Nanobody substitutions against a DUF6455 domain-containing protein

Target, a DUF6455 domain-containing protein from Alphaproteobacteria: MMTGTTHKLGDTRRHYWLAVGMADISGADLQRALEEGRITHGDWAGMVERCRGCNWADGCDCWMQTQSAGEATVPRACPNAEMFDAVIGSQSDA

Starting nanobody, numbered sequentially along the chain: EVKLVESGGGLVQPGGSLRLSCAASGSLSSYLFMGWYRQTPGKQRDLVADIYLFGDIYYGDSVKGRFTISRDNTKNTVYLQMNSLKPEDTAVYYCYGTDRKRNEYWGQGTQVTVSS

Modelled complex:
């Protein structure tokens, strides 16, 4: 029986898959960004946590399965959209 | 063909240490999750340690503080440093990996025996 409280955080492994998948399809090279210090491991942990709070996870999963790698723009429904945009933008400034 | 090959098992006295290695046939970046399970005869495999693609680490309660998982991306190898070993740690230790498509891969296992 639900208590009517705030959104329950999603499973960490599932949201790890979703966040990495979103990076892959949008062209955000998270591994390089971490290695070059353009984002921190704390930033990444925050991204996963924000994704875990997302109530669009099922839709996100389905949507990503219809996209080609590197060709998609991150949907504004994604709570990490601005962070992905920033990672992508920093790849161009390098 | 994906292959995970464990090494480093053996016989050790209580309180001793061992270091297990798991060599992957491809880049570690192809796995979202890698780590170690262990199994005693007649029981299911128990999670020992888990390392995620970008470095998040999780341990089973019985090994927390004694075991350390790490990796070397240049050697495509995941390690398990086991300290303060107890007879209860006796098991076959399996390396595993889960790729981006949710496929699971398992090594053949390496025996660790802790006996006085």
């Amino acid at each position: 029986m639900m208590t009517g409280t705030t959104h329950k955080l999603g499973d960490t492994r599932r949201h790890y898959w979703l966040a990495v998948g979103m990076a892959d399809i949008s062209g955000a090279d998270l591994q390089r960004a971490l290695e070059e210090g353009r984002i921190t491991h704390g930033d990444w942990a925050g991204m996963v946590e924000r994704c875990r709070g997302c109530n669009w996870a099922d839709g996100c999963d389905c949507w990503m399965q219809t996209q080609s790698a590197g060709e998609a723009t991150v949907p504004r429904a994604c709570p990490n959209a601005e962070m992905f945009d920033a990672v992508i933008g920093s790849q161009s400034d390098a | 063909e994906v292959k995970l090959v464990e090494s480093g098992g053996g016989l050790v006295q209580p309180g001793g240490s061992l270091r297990l290695s798991c060599a992957a046939s491809g880049s570690l970046s192809s796995y979202l999750f890698m780590g170690w399970y262990r199994q005693t005869p007649g029981k299911q495999r128990d999670l020992v340690a888990d390392i995620y693609l970008f470095g998040d680490i999780y341990y089973g309660d019985s090994v927390k503080g004694r075991f350390t998982i790490s990796r070397d991306n240049t050697k495509n190898t995941v390690y398990l440093q086991m300290n303060s070993l107890k007879p209860e740690d006796t098991a076959v230790y399996y390396c595993y990996g889960t790729d981006r498509k949710r496929n699971e891969y398992w090594g053949q296992g390496t025996q660790v025996t802790v006996s006085s």

All structures and binding changes here are computed predictions, not laboratory measurements.

Variant 1. The nanobody takes leucine in place of Phe54 in CDR2 and tryptophan in place of Arg100 in CDR3. Predicted binding is stronger than for the starting design. Position 100 trades a salt bridge to the target's Asp24 for packing against Val20, Leu30, Gln31, Leu34 and Trp44, much of which Phe54 used to cover. The pose shifts, and Leu54 lies against the target's Tyr16, His41, Trp44 and Ala45, keeping the backbone hydrogen bond to Tyr16. The binder's Arg102 loses its salt bridge to the target's Asp61 but gains a hydrogen bond to the backbone of Trp17. Wider coverage of nonpolar surface may explain the gain, and the pair is carried forward as the running best.

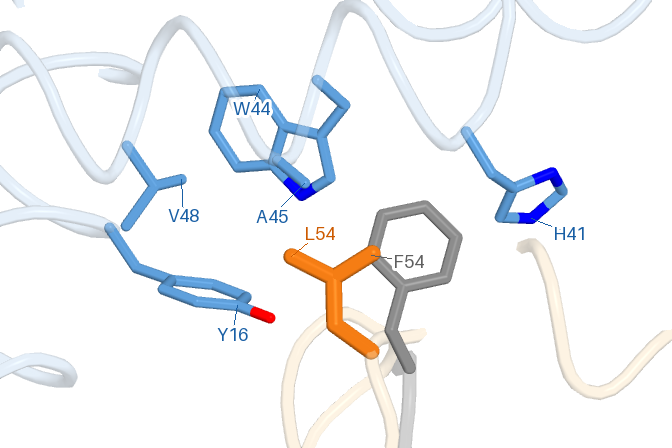
Leucine (orange) in place of Phe54 (gray), with the old binder laid onto the new pose and the target's Tyr16, His41, Trp44, Ala45 and Val48 in blue. These views use one predicted model apiece and draw its polar contacts as dashes; some don't hold up in repeat predictions, and the text doesn't count them.

Variant 2. Glutamate in place of Asp50, with isoleucine in place of Trp100, ranks far worse than the running best. No reliable pose emerges. Asp50 had formed a salt bridge with the target's Arg13, and glutamate keeps the charge on a longer arm. Isoleucine offers much less surface than tryptophan to the target's patch around Leu30 and Trp44. Either change could be responsible.

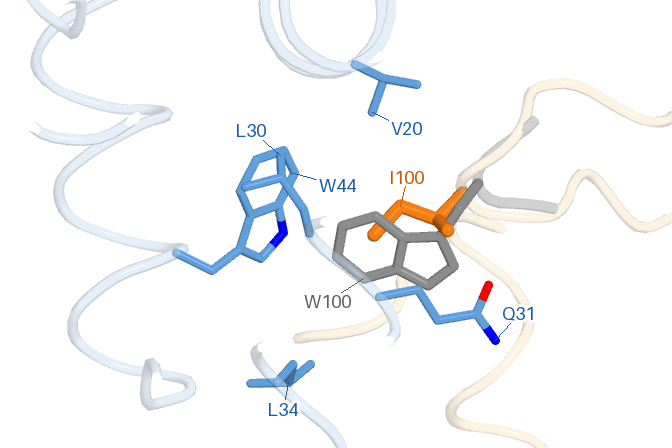
Isoleucine in place of Trp100, laid onto the earlier design's pose, near the target's Val20, Leu30, Gln31, Leu34 and Trp44.

Variant 3. Tyrosine in place of Leu54 is expected to hurt. The ring packs against the target's Leu34 and His41, but the position loses its backbone hydrogen bond to Tyr16 and its packing on Tyr16, Trp44 and Ala45. New contacts from the binder's Leu32 and Tyr58 do not make up for this. With Trp100 present, the smaller leucine seems the better fit.

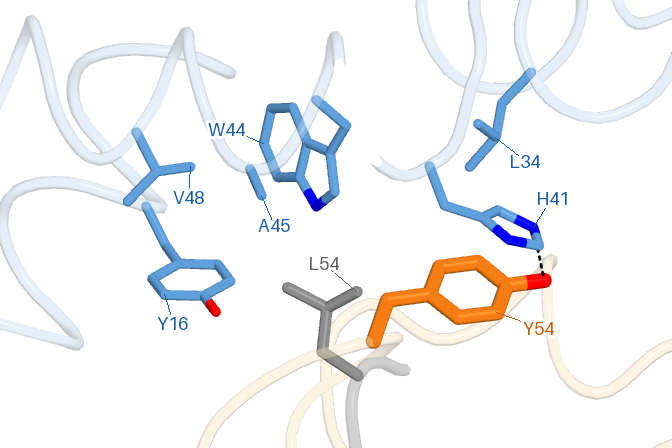
Tyrosine in place of Leu54, with the target's Tyr16, Leu34, His41, Trp44, Ala45 and Val48.

Variant 4. With glycine in place of Asp50 and phenylalanine in place of Tyr52, the modelled interaction gets much weaker. The binder cannot be placed with confidence. Glycine removes the charge that paired with the target's Arg13 and may loosen the strand, while phenylalanine takes the hydroxyl off a ring that lay against Thr12, Arg13 and Tyr16. Their effects cannot be separated.

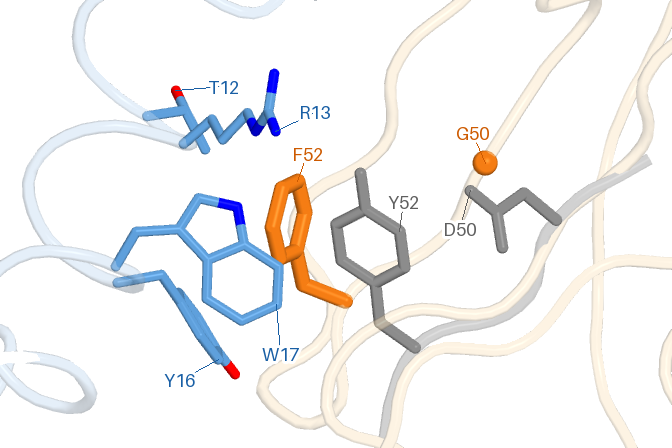
Phenylalanine in place of Tyr52 and glycine in place of Asp50, with the target's Thr12, Arg13, Tyr16 and Trp17.

Variant 5. Arginine in place of Leu32, in CDR1, makes predicted binding far weaker. Leucine had packed against the target's Tyr16 and Val20, and the variant has no dependable pose. A long, charged side chain is probably hard to bury on this largely nonpolar stretch of helix.

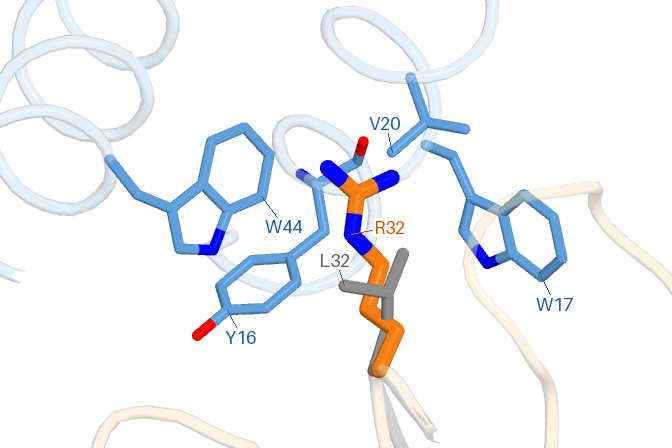
Arginine in place of Leu32, laid onto the earlier design's pose, near the target's Tyr16, Trp17, Val20 and Trp44.

Variant 6. Asparagine in place of Asp56 ranks about the same. Both side chains only graze the target's Thr12 and Tyr16, so the negative charge appears to matter little here. The running best keeps aspartate.

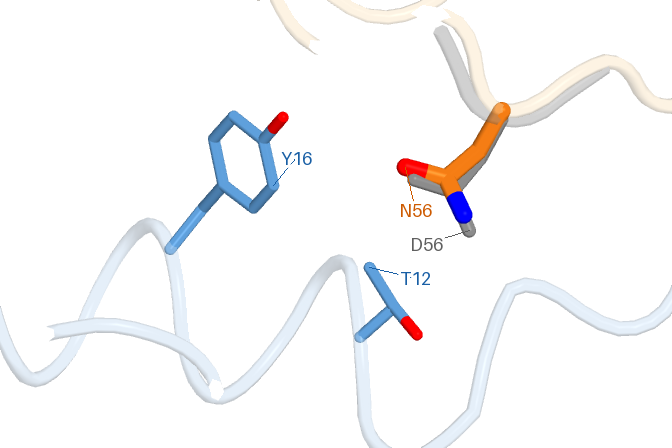
Asparagine in place of Asp56, with the old binder laid onto the new pose, beside the target's Thr12 and Tyr16.

Variant 7. Asparagine in place of Asp56 is paired with phenylalanine in place of Trp100. The pair is expected to hurt badly, and yields no trustworthy pose. Since Asn56 alone made little difference, phenylalanine is the likely cause. Its smaller ring may not span the target's surface from Val20 to Leu34 and Trp44 as tryptophan does.

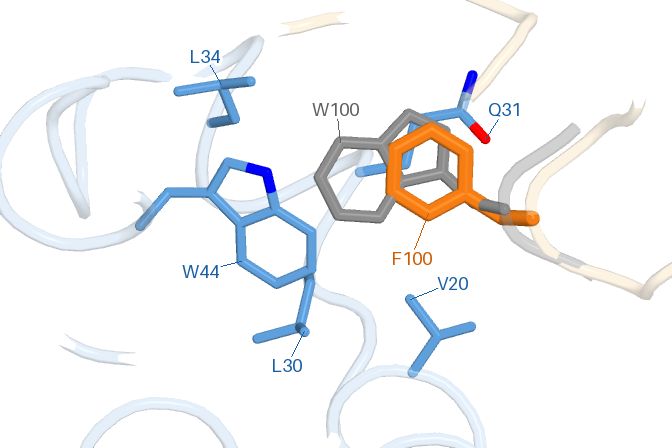
Phenylalanine in place of Trp100, with the target's Val20, Leu30, Gln31, Leu34 and Trp44.

Variant 8. For leucine in place of Asp50 and lysine in place of Arg102, predicted binding is weaker. Leu50 only brushes the target's Arg13, with no salt bridge. Lys102 still packs against the target's Trp17 but lacks arginine's hydrogen bond to that residue's backbone. Polar contacts are lost at both positions, and this variant cannot show whether either loss causes the drop.

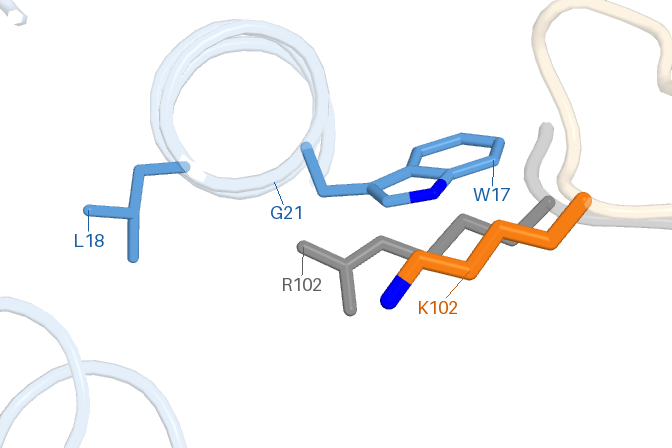
Lysine in place of Arg102, with the target's Trp17, Leu18 and Gly21.

Variant 9. Threonine in place of Trp100 ranks far worse. The model finds no convincing pose. A short, polar side chain presumably leaves bare the target's Val20, Leu30, Leu34 and Trp44, and as a lone substitution it shows how much the running best relies on the tryptophan.

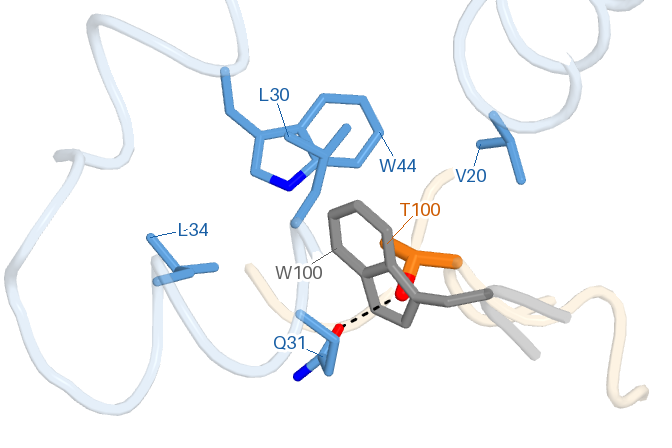
Threonine in place of Trp100, with the target's Val20, Leu30, Gln31, Leu34 and Trp44.

Variant 10. The binder receives tyrosine in place of Trp100, and the modelled interaction gets weaker. Tyrosine holds on to the target's Gln31 and Trp44 but loses Val20, Leu30 and Leu34, while the binder's Leu53 gains packing on Trp44. This again suggests that the patch suits the broader indole ring. The contacts do not explain why tyrosine costs less than phenylalanine appears to.

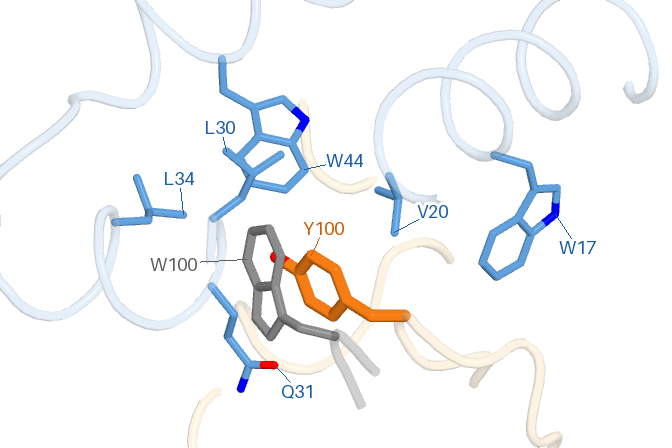
Tyrosine in place of Trp100, with the target's Trp17, Val20, Leu30, Gln31, Leu34 and Trp44.

Variant 11. Alanine in place of Leu32 is expected to hurt greatly. The pose becomes uncertain, probably because a methyl group cannot fill the space leucine occupied against the target's Tyr16 and Val20. Taken with the arginine result, this suggests the position needs both bulk and nonpolar character.

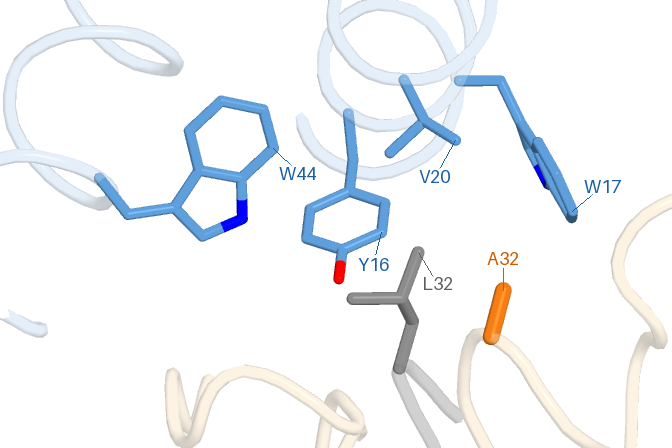
Alanine in place of Leu32, with the target's Tyr16, Trp17, Val20 and Trp44.

Variant 12. Isoleucine in place of Leu32 and threonine in place of Tyr52 leave predicted binding about the same. Ile32 preserves the packing against the target's Tyr16 and Val20, as suits a side chain of leucine's size and character. Thr52 gives up the target's Thr12 and Arg13 but keeps packing on Tyr16 and adds a hydrogen bond to it. Elsewhere, the binder's Phe33 loses Trp17 and its Arg102 gains Gly21. The changes may offset one another, and neither substitution is kept.

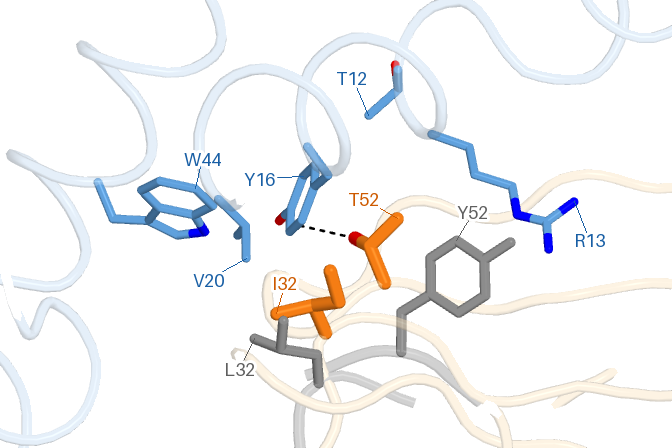
Threonine in place of Tyr52 and isoleucine in place of Leu32, with the target's Thr12, Arg13, Tyr16, Val20 and Trp44.

Variant 13. Combining phenylalanine in place of Trp100 with isoleucine in place of Arg102 ranks far worse. No well-defined pose remains. Isoleucine cannot make arginine's hydrogen bond to the backbone of the target's Trp17, but Phe100 already accompanied a large drop in variant 7, so little can be concluded about position 102.

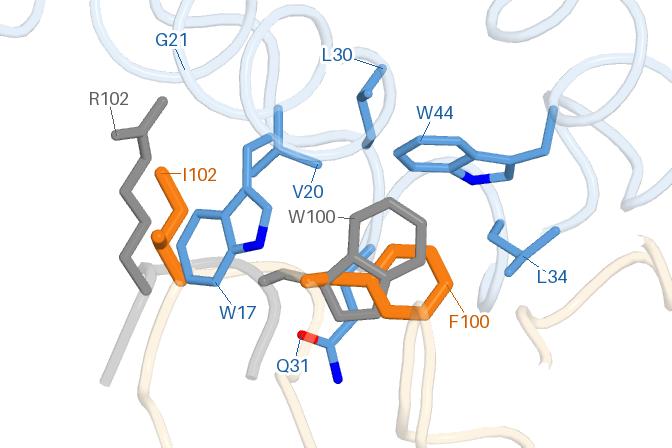
Phenylalanine in place of Trp100 and isoleucine in place of Arg102, with the target's Trp17, Val20, Gly21, Leu30, Gln31, Leu34 and Trp44.

Variant 14. With arginine in place of Leu53, predicted binding is much weaker, and the binder's placement is unreliable. Leucine made only glancing contact with the target's Tyr16, Leu34 and Trp44, so lost packing hardly accounts for a drop this large. Bringing a bulky, charged group next to these nonpolar residues may be the greater cost.

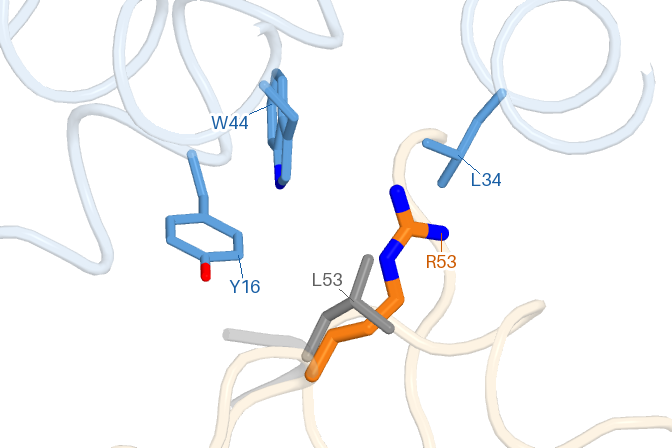
Arginine in place of Leu53, laid onto the earlier design's pose, near the target's Tyr16, Leu34 and Trp44.

Variant 15. Threonine in place of Leu32, together with proline in place of Asp50, is expected to hurt severely. The prediction settles on no credible pose. Threonine is smaller and more polar than the leucine that met the target's Tyr16 and Val20. Proline removes the salt bridge to Arg13 and could distort the binder's strand. Either might be enough.

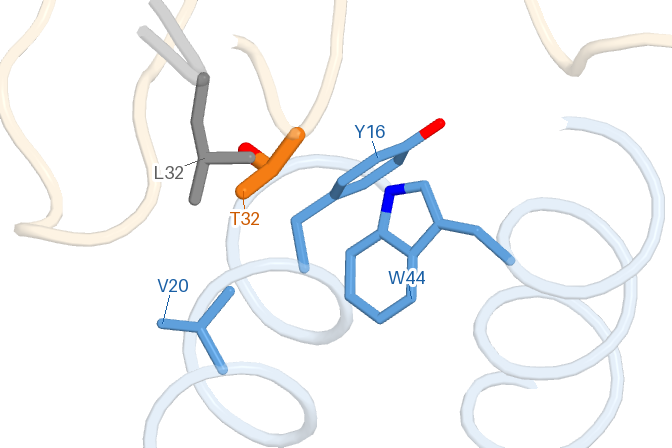
Threonine in place of Leu32, with the target's Tyr16, Val20 and Trp44.

Variant 16. Under leucine in place of Asp50 and glutamate in place of Asp56, the modelled interaction is essentially unchanged. Leu50 packs against the target's Arg13 instead of pairing with its charge, and the longer Glu56 reaches a hydrogen bond with Tyr16. The binder's Arg102 loses its bond to the Trp17 backbone. The salt bridge is thus replaceable in this setting, though the difference from variant 8 could reflect either Glu56 or the retained Arg102. The running best stands.

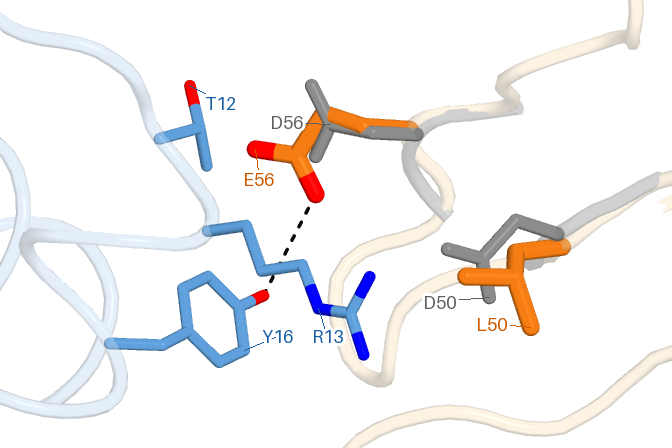
Glutamate in place of Asp56 and leucine in place of Asp50, with the target's Thr12, Arg13 and Tyr16.

Variant 17. CDR3 takes isoleucine in place of Thr98 and tyrosine in place of Lys101. The pair is expected to help. Ile98 packs against the target's Trp17 as threonine did, with a more nonpolar surface. Lys101 had no lasting contact, whereas Tyr101 hydrogen-bonds to the target's loop residue Asp29 and packs against Asp29 and Gln31. The binder's Ser30 gains a hydrogen bond to Gln31, Leu32 gains Trp44 and Leu53 gains His41, while Arg102 loses its bond to the Trp17 backbone. The broader interface plausibly explains the gain, though neither substitution is tested alone, and both enter the running best.

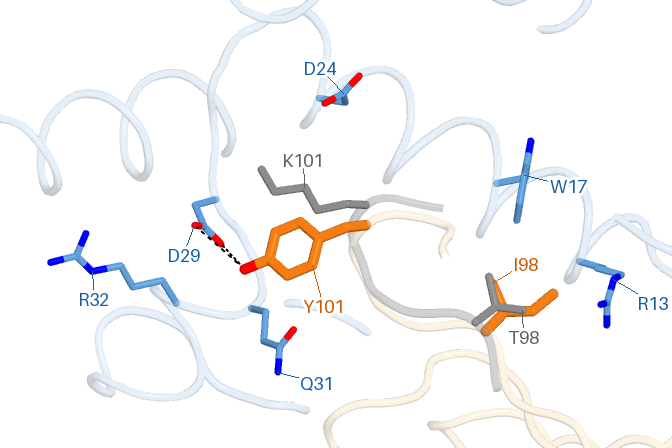
Isoleucine in place of Thr98 and tyrosine in place of Lys101, with the target's Arg13, Trp17, Asp24, Asp29, Gln31 and Arg32.

Variant 18. Histidine in place of Tyr58 ranks better than the running best. Tyrosine only skimmed the target's Thr12, and histidine makes no consistent contact. The binder's Leu32 picks up the target's Trp17, but Leu32 and Arg102 both lose Val20, and Ser30 loses its bond to Gln31. These contacts do not explain the improvement. His58 is carried forward.

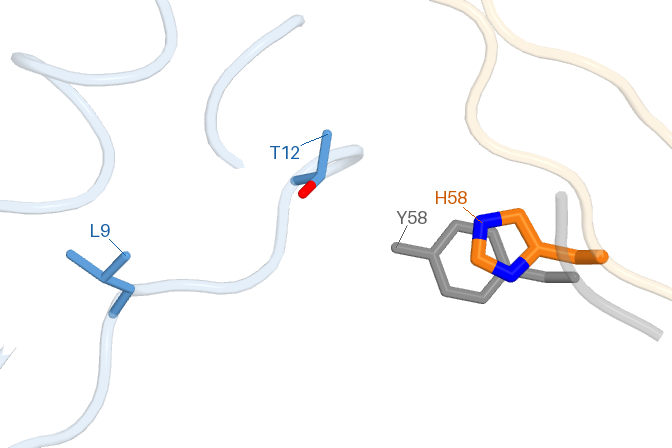
Histidine in place of Tyr58, with the target's Leu9 and Thr12.

Variant 19. Serine in place of Ile98 and arginine in place of Trp100 make predicted binding far weaker. No confident placement is found. The substitutions remove nonpolar packing against the target's Trp17 and against Leu30, Gln31 and Trp44, respectively. Arg100 was compatible with a pose in the starting design, but there Phe54 covered the Leu30 patch. With Leu54, that patch may be left exposed, although serine could also contribute.

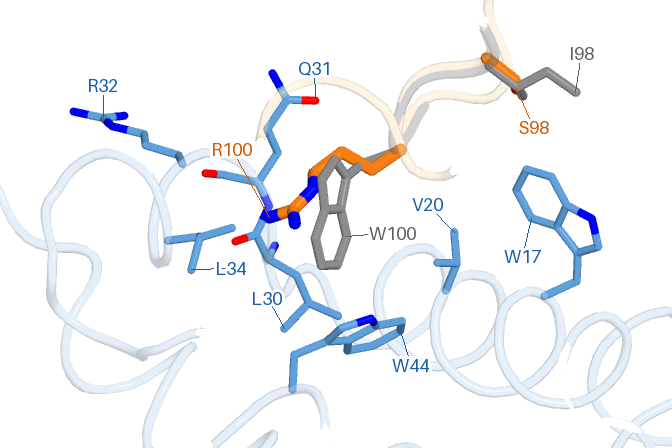
Arginine in place of Trp100 and serine in place of Ile98, laid onto the earlier design's pose, near the target's Trp17, Val20, Leu30, Gln31, Arg32, Leu34 and Trp44.

The overall best is variant 18, which carries Leu54, His58, Ile98, Trp100 and Tyr101. It ranks far better than the starting design, and its predicted interface is moderately confident.

Final sequence: EVKLVESGGGLVQPGGSLRLSCAASGSLSSYLFMGWYRQTPGKQRDLVADIYLLGDIHYGDSVKGRFTISRDNTKNTVYLQMNSLKPEDTAVYYCYGIDWYRNEYWGQGTQVTVSS

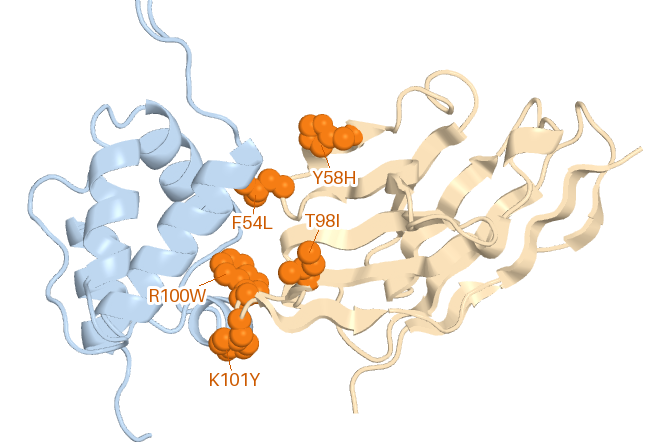
The whole final complex, with the target in pale blue, the binder in pale orange and the side chains that differ from the start as orange spheres.

The predictions favor a binder that covers the nonpolar surface of this target's helices. Tryptophan is preferred at binder position 100, against the target's Leu30, Gln31 and Trp44. Position 32 needs a leucine-sized nonpolar side chain against Tyr16, Trp17 and Trp44, and position 54 does better with leucine than tyrosine beside Tyr16, Trp44, Ala45 and Val48. Isoleucine at 98 and tyrosine at 101 are favored as a pair, meeting the target's Trp17 and Asp29. The binder's Phe33 and Tyr52 cover the target's Arg13 and Tyr16, though threonine at 52 is tolerated alongside Ile32.

Polar contacts complete the modelled interface, with the binder's Asp50, Arg102 and Ser29 meeting the target's Arg13, Asp24 and His41, respectively. Position 50 can accept leucine alongside Glu56, position 56 tolerates asparagine, and histidine is favored at 58 for no evident reason. The predictions argue most clearly against giving up Trp100, cutting position 32 down to alanine, and placing arginine at 32 or 53.